The target is the putative cell wall assembly/cell proliferation coordinating protein, a KNR4-like protein from Flavobacteriaceae.

Target sequence: MNLDEIITHWKKSGIKLNDASSVNEILELEEILKFKFPSSFKYLYSRINGFKDYDSNEHMFTIYPLERIKIEYFDNQNINFIPFCDYLVNSHQIGFSKLDSKIYINYITEKNFNDIVANTFEESLIEIINNSDKIY

Starting minibinder: PPPFPEAPNLVIAANVKKFLPEFSGQVSRALLERMRKEVEELADESGLEELKEALEVLKEVLAQ

Predicted complex (target, then binder):
Amino acid sequence: MNLDEIITHWKKSGIKLNDASSVNEILELEEILKFKFPSSFKYLYSRINGFKDYDSNEHMFTIYPLERIKIEYFDNQNINFIPFCDYLVNSHQIGFSKLDSKIYINYITEKNFNDIVANTFEESLIEIINNSDKIY
Amino acid sequence: PPPFPEAPNLVIAANVKKFLPEFSGQVSRALLERMRKEVEELADESGLEELKEALEVLKEVLAQ
């Protein structure tokens, strides 16, 4: 399942999606976070800007728009974690480690994150769509 | 969902009990019903009283 198929899957699932982000919005976020997003992330957000109106998939995972990524990053205790997804009422987040660009779970009550979801952003979205044990 | 740490379940319970009554007008009823189903599954699996209390808050919000 590639990124275009992932977007189609969300649309067919009835998930409301925000309109595309601009290249400038993505670049500005990179400067603010001091982090370079992988090309798969930039591709996705150039087509849709996360889920609209706090919408979620059937398992209560939501993909953040860029604006919320920024807010949640600065609300976190660990400056090395860039969240783009959460479960339910923010029980835990899924995001990038700034240290290795891999995708981890961050349990909000914990100071550090150690539970890997996937090595790449695209793989992490597939784990989320498939409701993998790795995302809990 | 599969079993996962107790601390995330307690965060869910606290957030539902404290914030959902005020936030519920900002989300669709369909989303609230999915949330109720998910919280019910977590409460059944964990046995946590805090989640059972949160489930009752969700049911009350949905009954309005």

All structures here are computed, and so is every verdict on whether a change strengthens binding, weakens it or leaves it alone; nothing was measured.

What does L31F do in the binder's second helix?

Prediction: The mutant binds more tightly and becomes the incumbent. The leucine packs against target M60, whereas the phenylalanine also reaches D55 and S56, so the broad ring probably covers this loop better. Elsewhere, binder F19 gains contact with target V89, while binder P5 and P8 lose Y107.

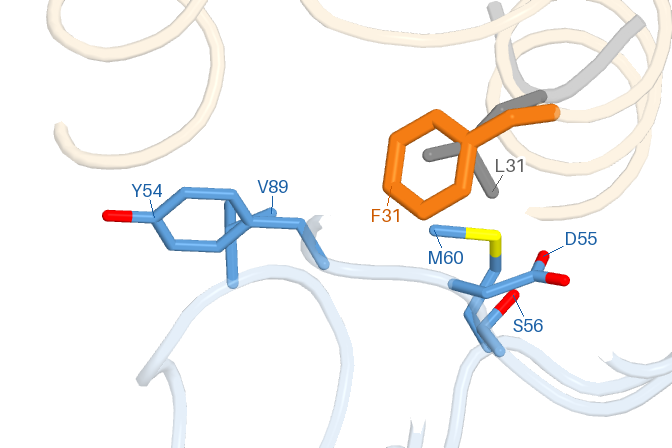
L31F beside target Y54, D55, S56, M60 and V89, with the old side chain gray, the new one orange and target residues blue. Only one of the repeated predictions is pictured each time, with dashes for its possible hydrogen bonds; the text counts only contacts that most of the models share.

How does P2Y+V16T+E38M compare with the incumbent?

Prediction: It binds much more weakly, and no reliable pose emerges. In the incumbent, P2 rests on target Y136, V16 grazes L88 and V89, and E38 hydrogen-bonds to Y87. Methionine cannot make an equivalent bond, which may matter, but the three mutations cannot be judged separately.

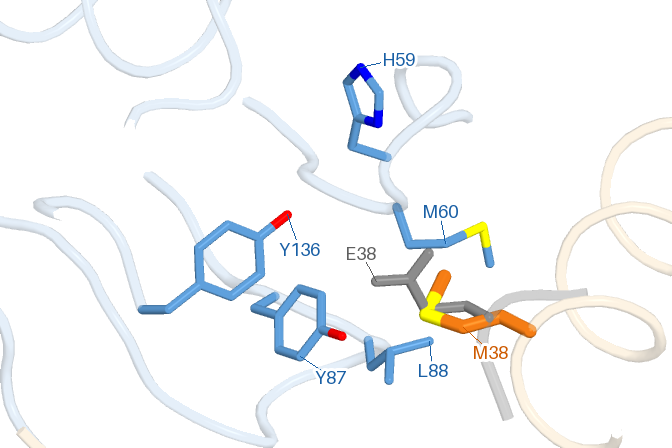
E38M with target H59, M60, Y87, L88 and Y136.

What about P8H, in the first helix?

Prediction: This mutation is strongly beneficial and is carried forward. The proline has no lasting contact with the target, while histidine packs against target Y107. Its longer, aromatic side chain plausibly bridges a gap that proline leaves open.

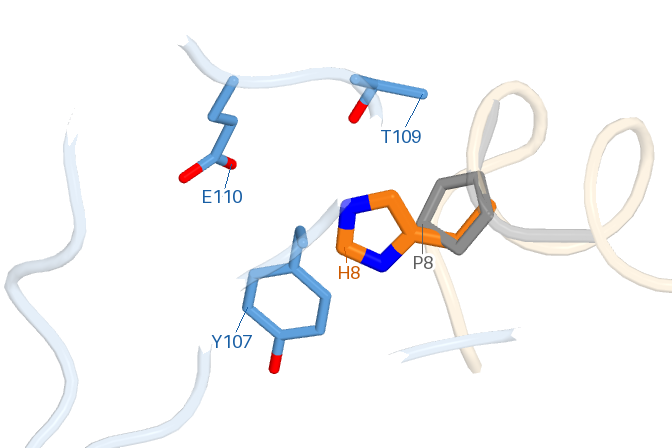
P8H with target Y107, T109 and E110.

What happens with E38K, in the second helix?

Prediction: Binding is much weaker. Lysine still touches target H59, M60 and L88, but loses the glutamate's packing and hydrogen bond with Y87. The binder's N-terminal loop also shifts, with P1 leaving target Y136 and F4 leaving both Y87 and Y136. A likely reading is that the tyrosine hydroxyl of Y87 needs an acceptor here, which lysine cannot supply.

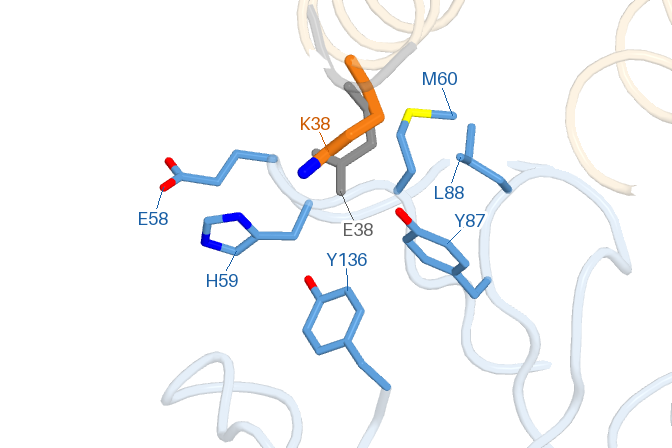
E38K with target E58, H59, M60, Y87, L88 and Y136.

How does H8F+R34K+M35L fare?

Prediction: The mutant binds far more weakly. Binder F8 still packs on target Y107. K34 keeps the salt bridge to target D55 and a hydrogen bond to S56, but gives up N57 and E58. L35 stays on target M60 and trades V89 for L88. These modest changes do not single out a cause.

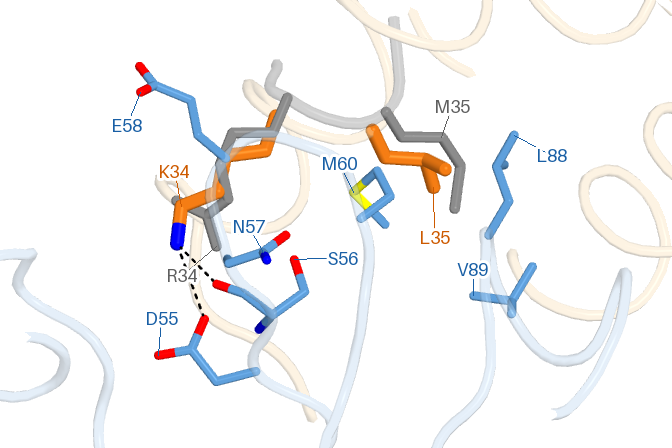
R34K and M35L with target D55, S56, N57, E58, M60, L88 and V89.

What is the effect of F4M+I12L+F31I?

Prediction: The combination is strongly deleterious. Binder M4 keeps target Y136 but loses the phenylalanine's contacts with Y87 and H92. I31 only brushes Y54, D55, S56 and M60, the target surface that F31 packs against. L12 extends from target L88 to Y87 and S91. Losing the aromatic rings may outweigh that gain, though no mutation is isolated.

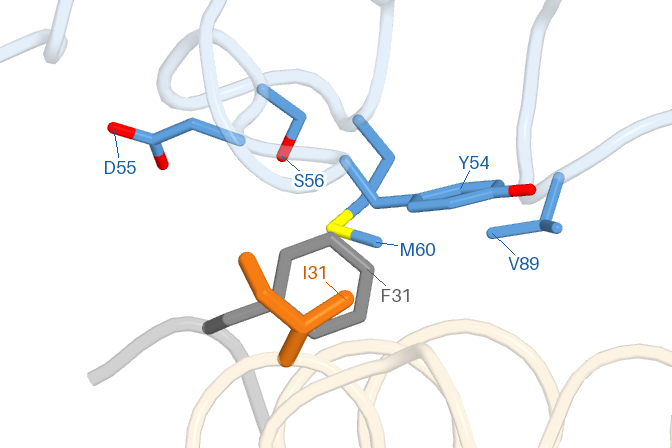
F31I with target Y54, D55, S56, M60 and V89.

What comes of V11N+I12L+E38R?

Prediction: Binding is far weaker, and the binder cannot be placed with confidence. The incumbent's V11 and I12 lie against target I108 and L88. Asparagine would bring a polar group to the I108 contact, and arginine would remove the acceptor for target Y87. The latter echoes E38K, but the other mutations may contribute.

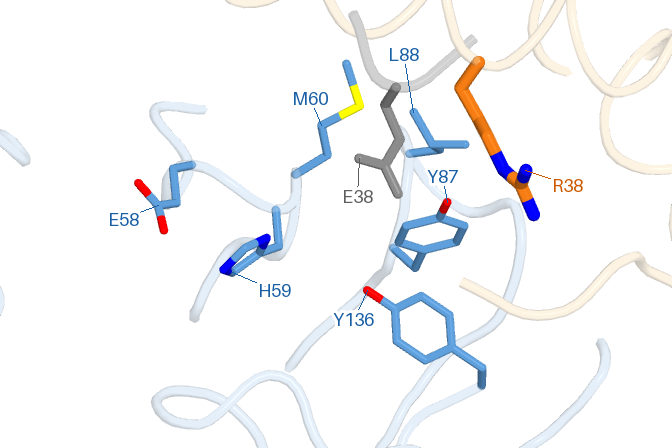
E38R with target E58, H59, M60, Y87, L88 and Y136.

Where does H8F+P21E+M35L leave binding?

Prediction: It is much weaker. Binder position 21 makes no steady target contact with either side chain, F8 retains target Y107, and L35 keeps M60 but loses V89. Both mutants containing H8F+M35L do badly, which casts suspicion on that pair without showing whether histidine's polarity or methionine's flexible reach matters more.

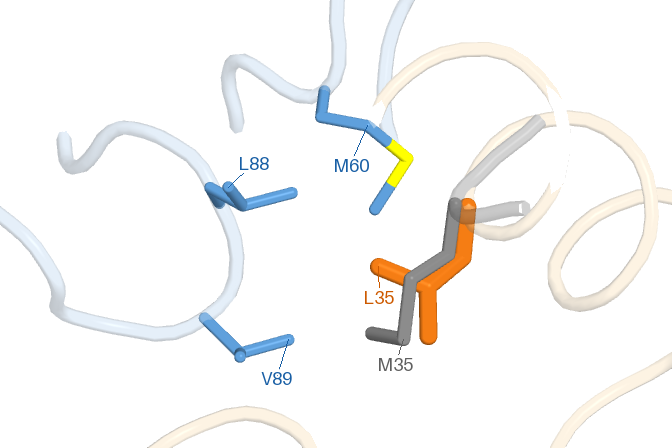
M35L with target M60, L88 and V89.

Does L58V, in the third helix, change anything?

Prediction: The mutation is neutral, and the incumbent stays. Neither side chain has a lasting target contact, which probably explains the tolerance. Binder N15 picks up a hydrogen bond to the backbone of target V89, with no evident benefit.

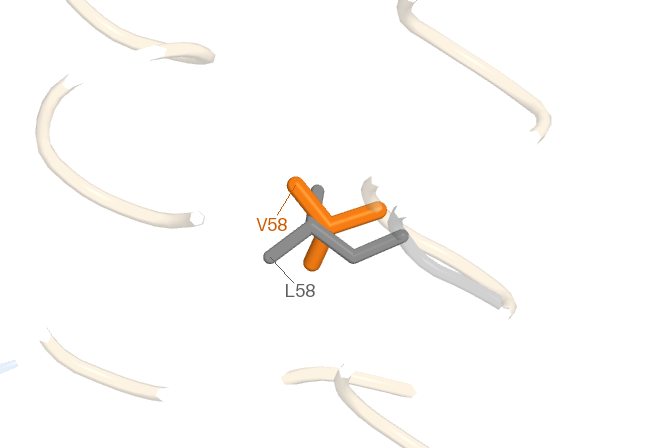
L58V, with no target residue near enough to draw.

What does R34K do alone?

Prediction: Binding is about the same, so the mutation is not kept. Lysine preserves the salt bridge with target D55, a hydrogen bond to S56 and the packing on E58, though not the bond to the N57 backbone. This suggests that R34K was not the main liability in H8F+R34K+M35L.

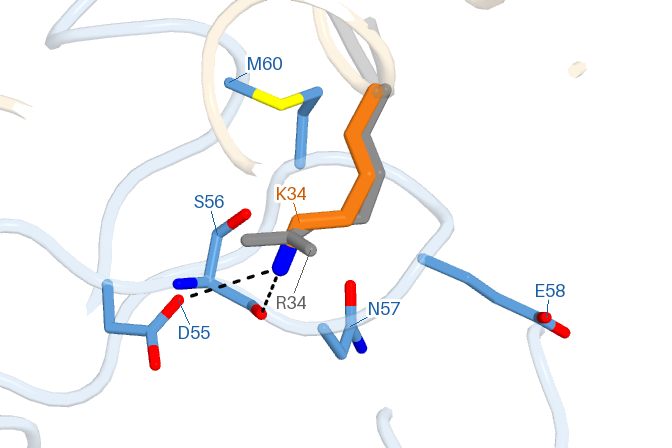
R34K with target D55, S56, N57, E58 and M60.

And F23Y, in the first helix?

Prediction: It is neutral and is not adopted. Both rings merely skim target Y54, so the added hydroxyl appears to find nothing useful to do.

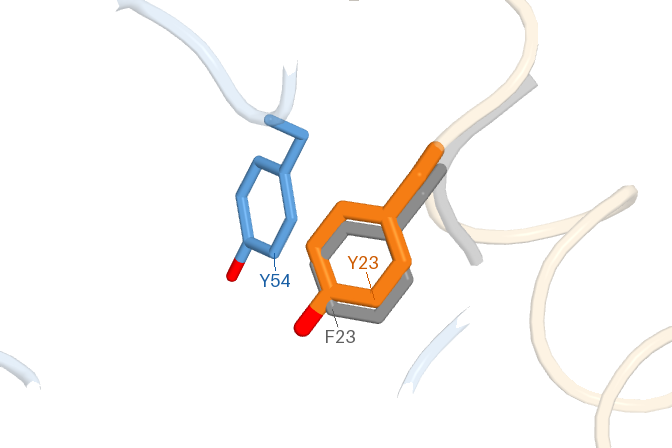
F23Y with target Y54.

How does V11T+N15I+R34S perform?

Prediction: It binds about as tightly as the incumbent, which remains in place. Binder T11 still packs on target I108, and I15 exchanges a hydrogen bond to the N90 backbone for packing on S91. S34 keeps only E58, losing the D55 salt bridge and the bonds to S56 and N57, while binder M35 gains target L88. Either the new packing compensates, or these exposed polar contacts contribute little because water competes for them.

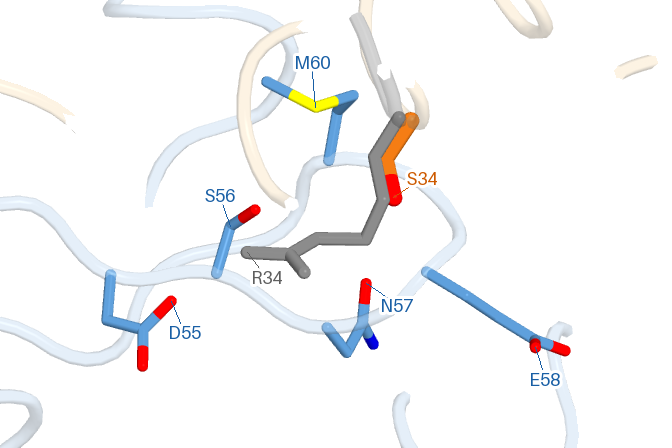
R34S with target D55, S56, N57, E58 and M60.

What is the result of F23M?

Prediction: Binding is essentially unchanged, and the mutation is dropped. Methionine packs on target Y54 where phenylalanine only grazes it, so closer contact here does not seem sufficient to help.

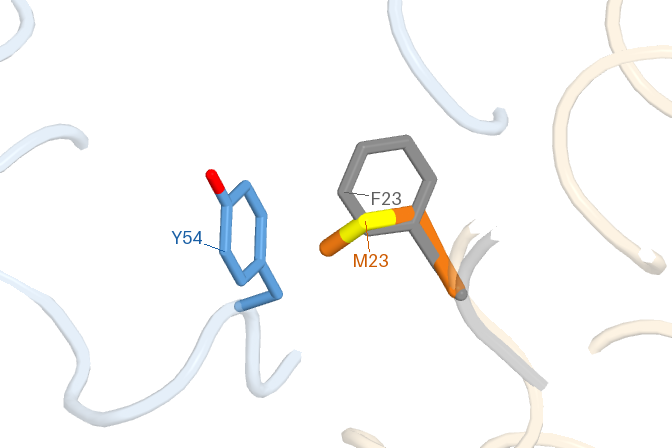
F23M with target Y54.

What does P2L do in the N-terminal loop?

Prediction: The mutant binds more weakly. Proline packs against target Y136, whereas leucine finds no steady partner. Proline rings sit well on aromatic faces and also restrain the backbone, so leucine may forfeit both fit and rigidity.

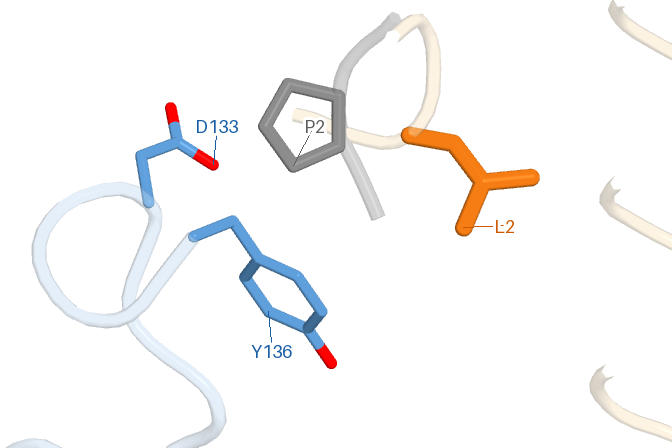
P2L with target D133 and Y136.

How does F23H+E38D+L58V compare?

Prediction: It binds more tightly and becomes the incumbent, with all three mutations retained. Binder H23 packs on target Y54. D38 keeps the hydrogen bond to target Y87 while shedding the glutamate's packing there and on H59, M60 and L88. V58 has no steady target contact. Elsewhere, binder H8 gains packing and a hydrogen bond with target T109, and Y54 gains binder F19 but loses F31. Since L58V alone is neutral, the other two mutations are likelier sources of the gain, but neither is isolated.

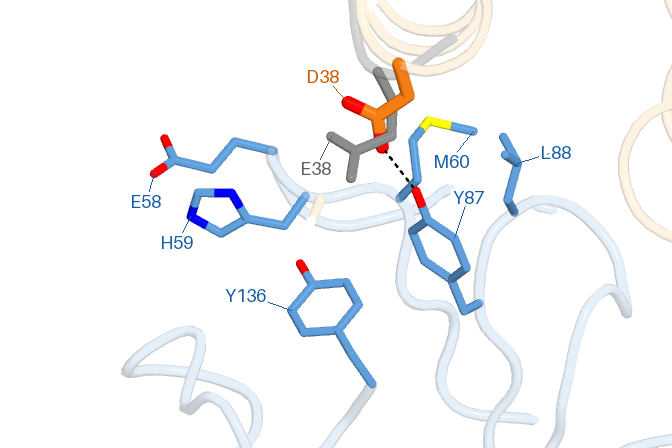
E38D with target E58, H59, M60, Y87, L88 and Y136.

What follows from P1S?

Prediction: The mutation is strongly deleterious. Proline's packing on target Y136 gives way to hydrogen bonds from the serine backbone to Y107 and Y136. Binder P2 also loses Y136, and binder H8 leaves target T109 and picks up H92. The new bonds apparently cannot repay the disturbed packing, consistent with a need for proline in this loop.

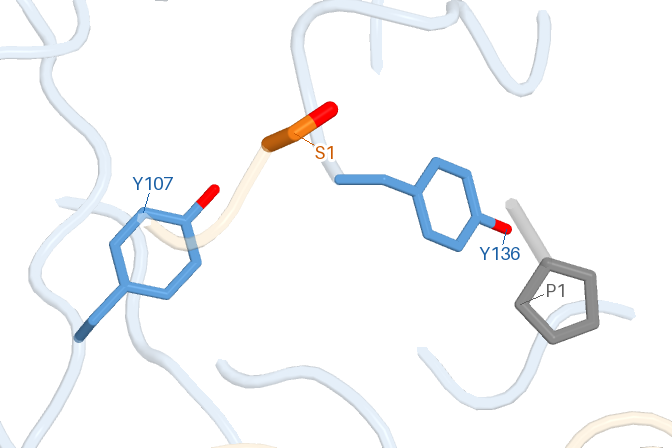
P1S with target Y107 and Y136, the old binder overlaid on the new pose.

What is the effect of F4I+F19Q+R34P?

Prediction: Binding is much weaker, with no trustworthy pose. The mutant removes the binder's F4 ring from target Y87 and Y136, and its F19 ring from Y54 and V89. Position 34 tolerates lysine and, in combination, serine, but proline could additionally distort the second helix. Any of these changes might be responsible.

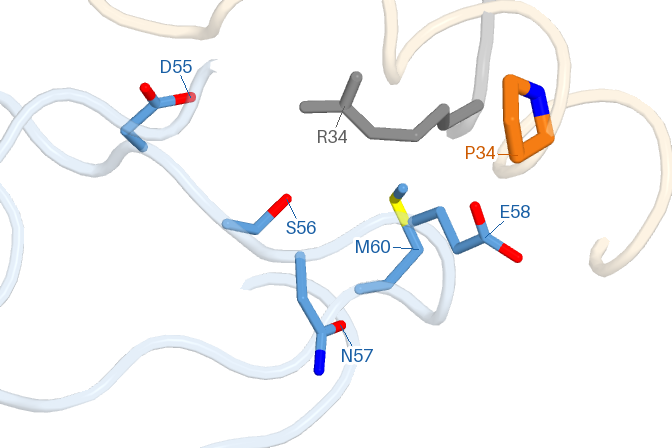
R34P with target D55, S56, N57, E58 and M60.

The best design overall carries P8H+F23H+L31F+E38D+L58V. It has a confidently modelled interface and is predicted to bind much more tightly than the starting minibinder.

Final sequence: PPPFPEAHNLVIAANVKKFLPEHSGQVSRAFLERMRKDVEELADESGLEELKEALEVVKEVLAQ

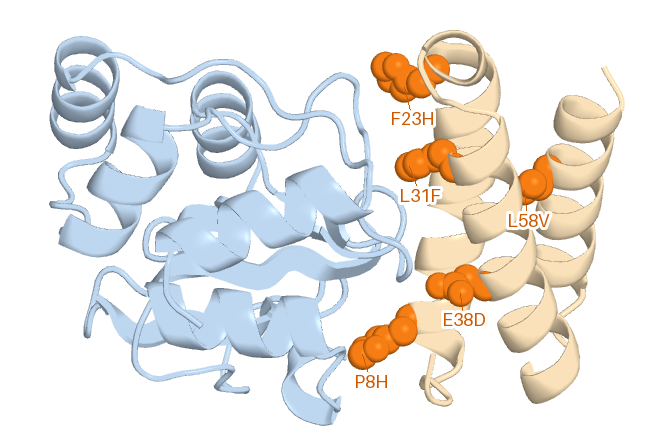
The final complex, with the target pale blue, the binder pale orange and the side chains that differ from the start as orange spheres.

What, then, does this target want from a binder?

The predictions favor rings against its tyrosines and loops: binder P1 and P2 on target Y136, H8 on Y107 and T109, and F31 across D55, S56 and M60. They also favor an acidic side chain at binder position 38, with either aspartate or glutamate hydrogen-bonding to target Y87.

On evidence from combined mutations only, they support keeping binder F4 on target Y87 and Y136, F19 on Y54 and V89, and M35 on M60, L88 and V89. Binder V11 and I12 add nonpolar packing on target I108 and L88. Binder positions 23 and 58 are more forgiving, as are 15 and 34 despite their polar contacts.

The changes to avoid, by these predictions, are replacing the first two prolines, putting a positive charge at position 38, and pairing H8F with M35L. Removing the interface phenylalanines or placing proline within the second helix also looks risky, and extra hydrogen bonds should not be expected to make up for lost ring packing.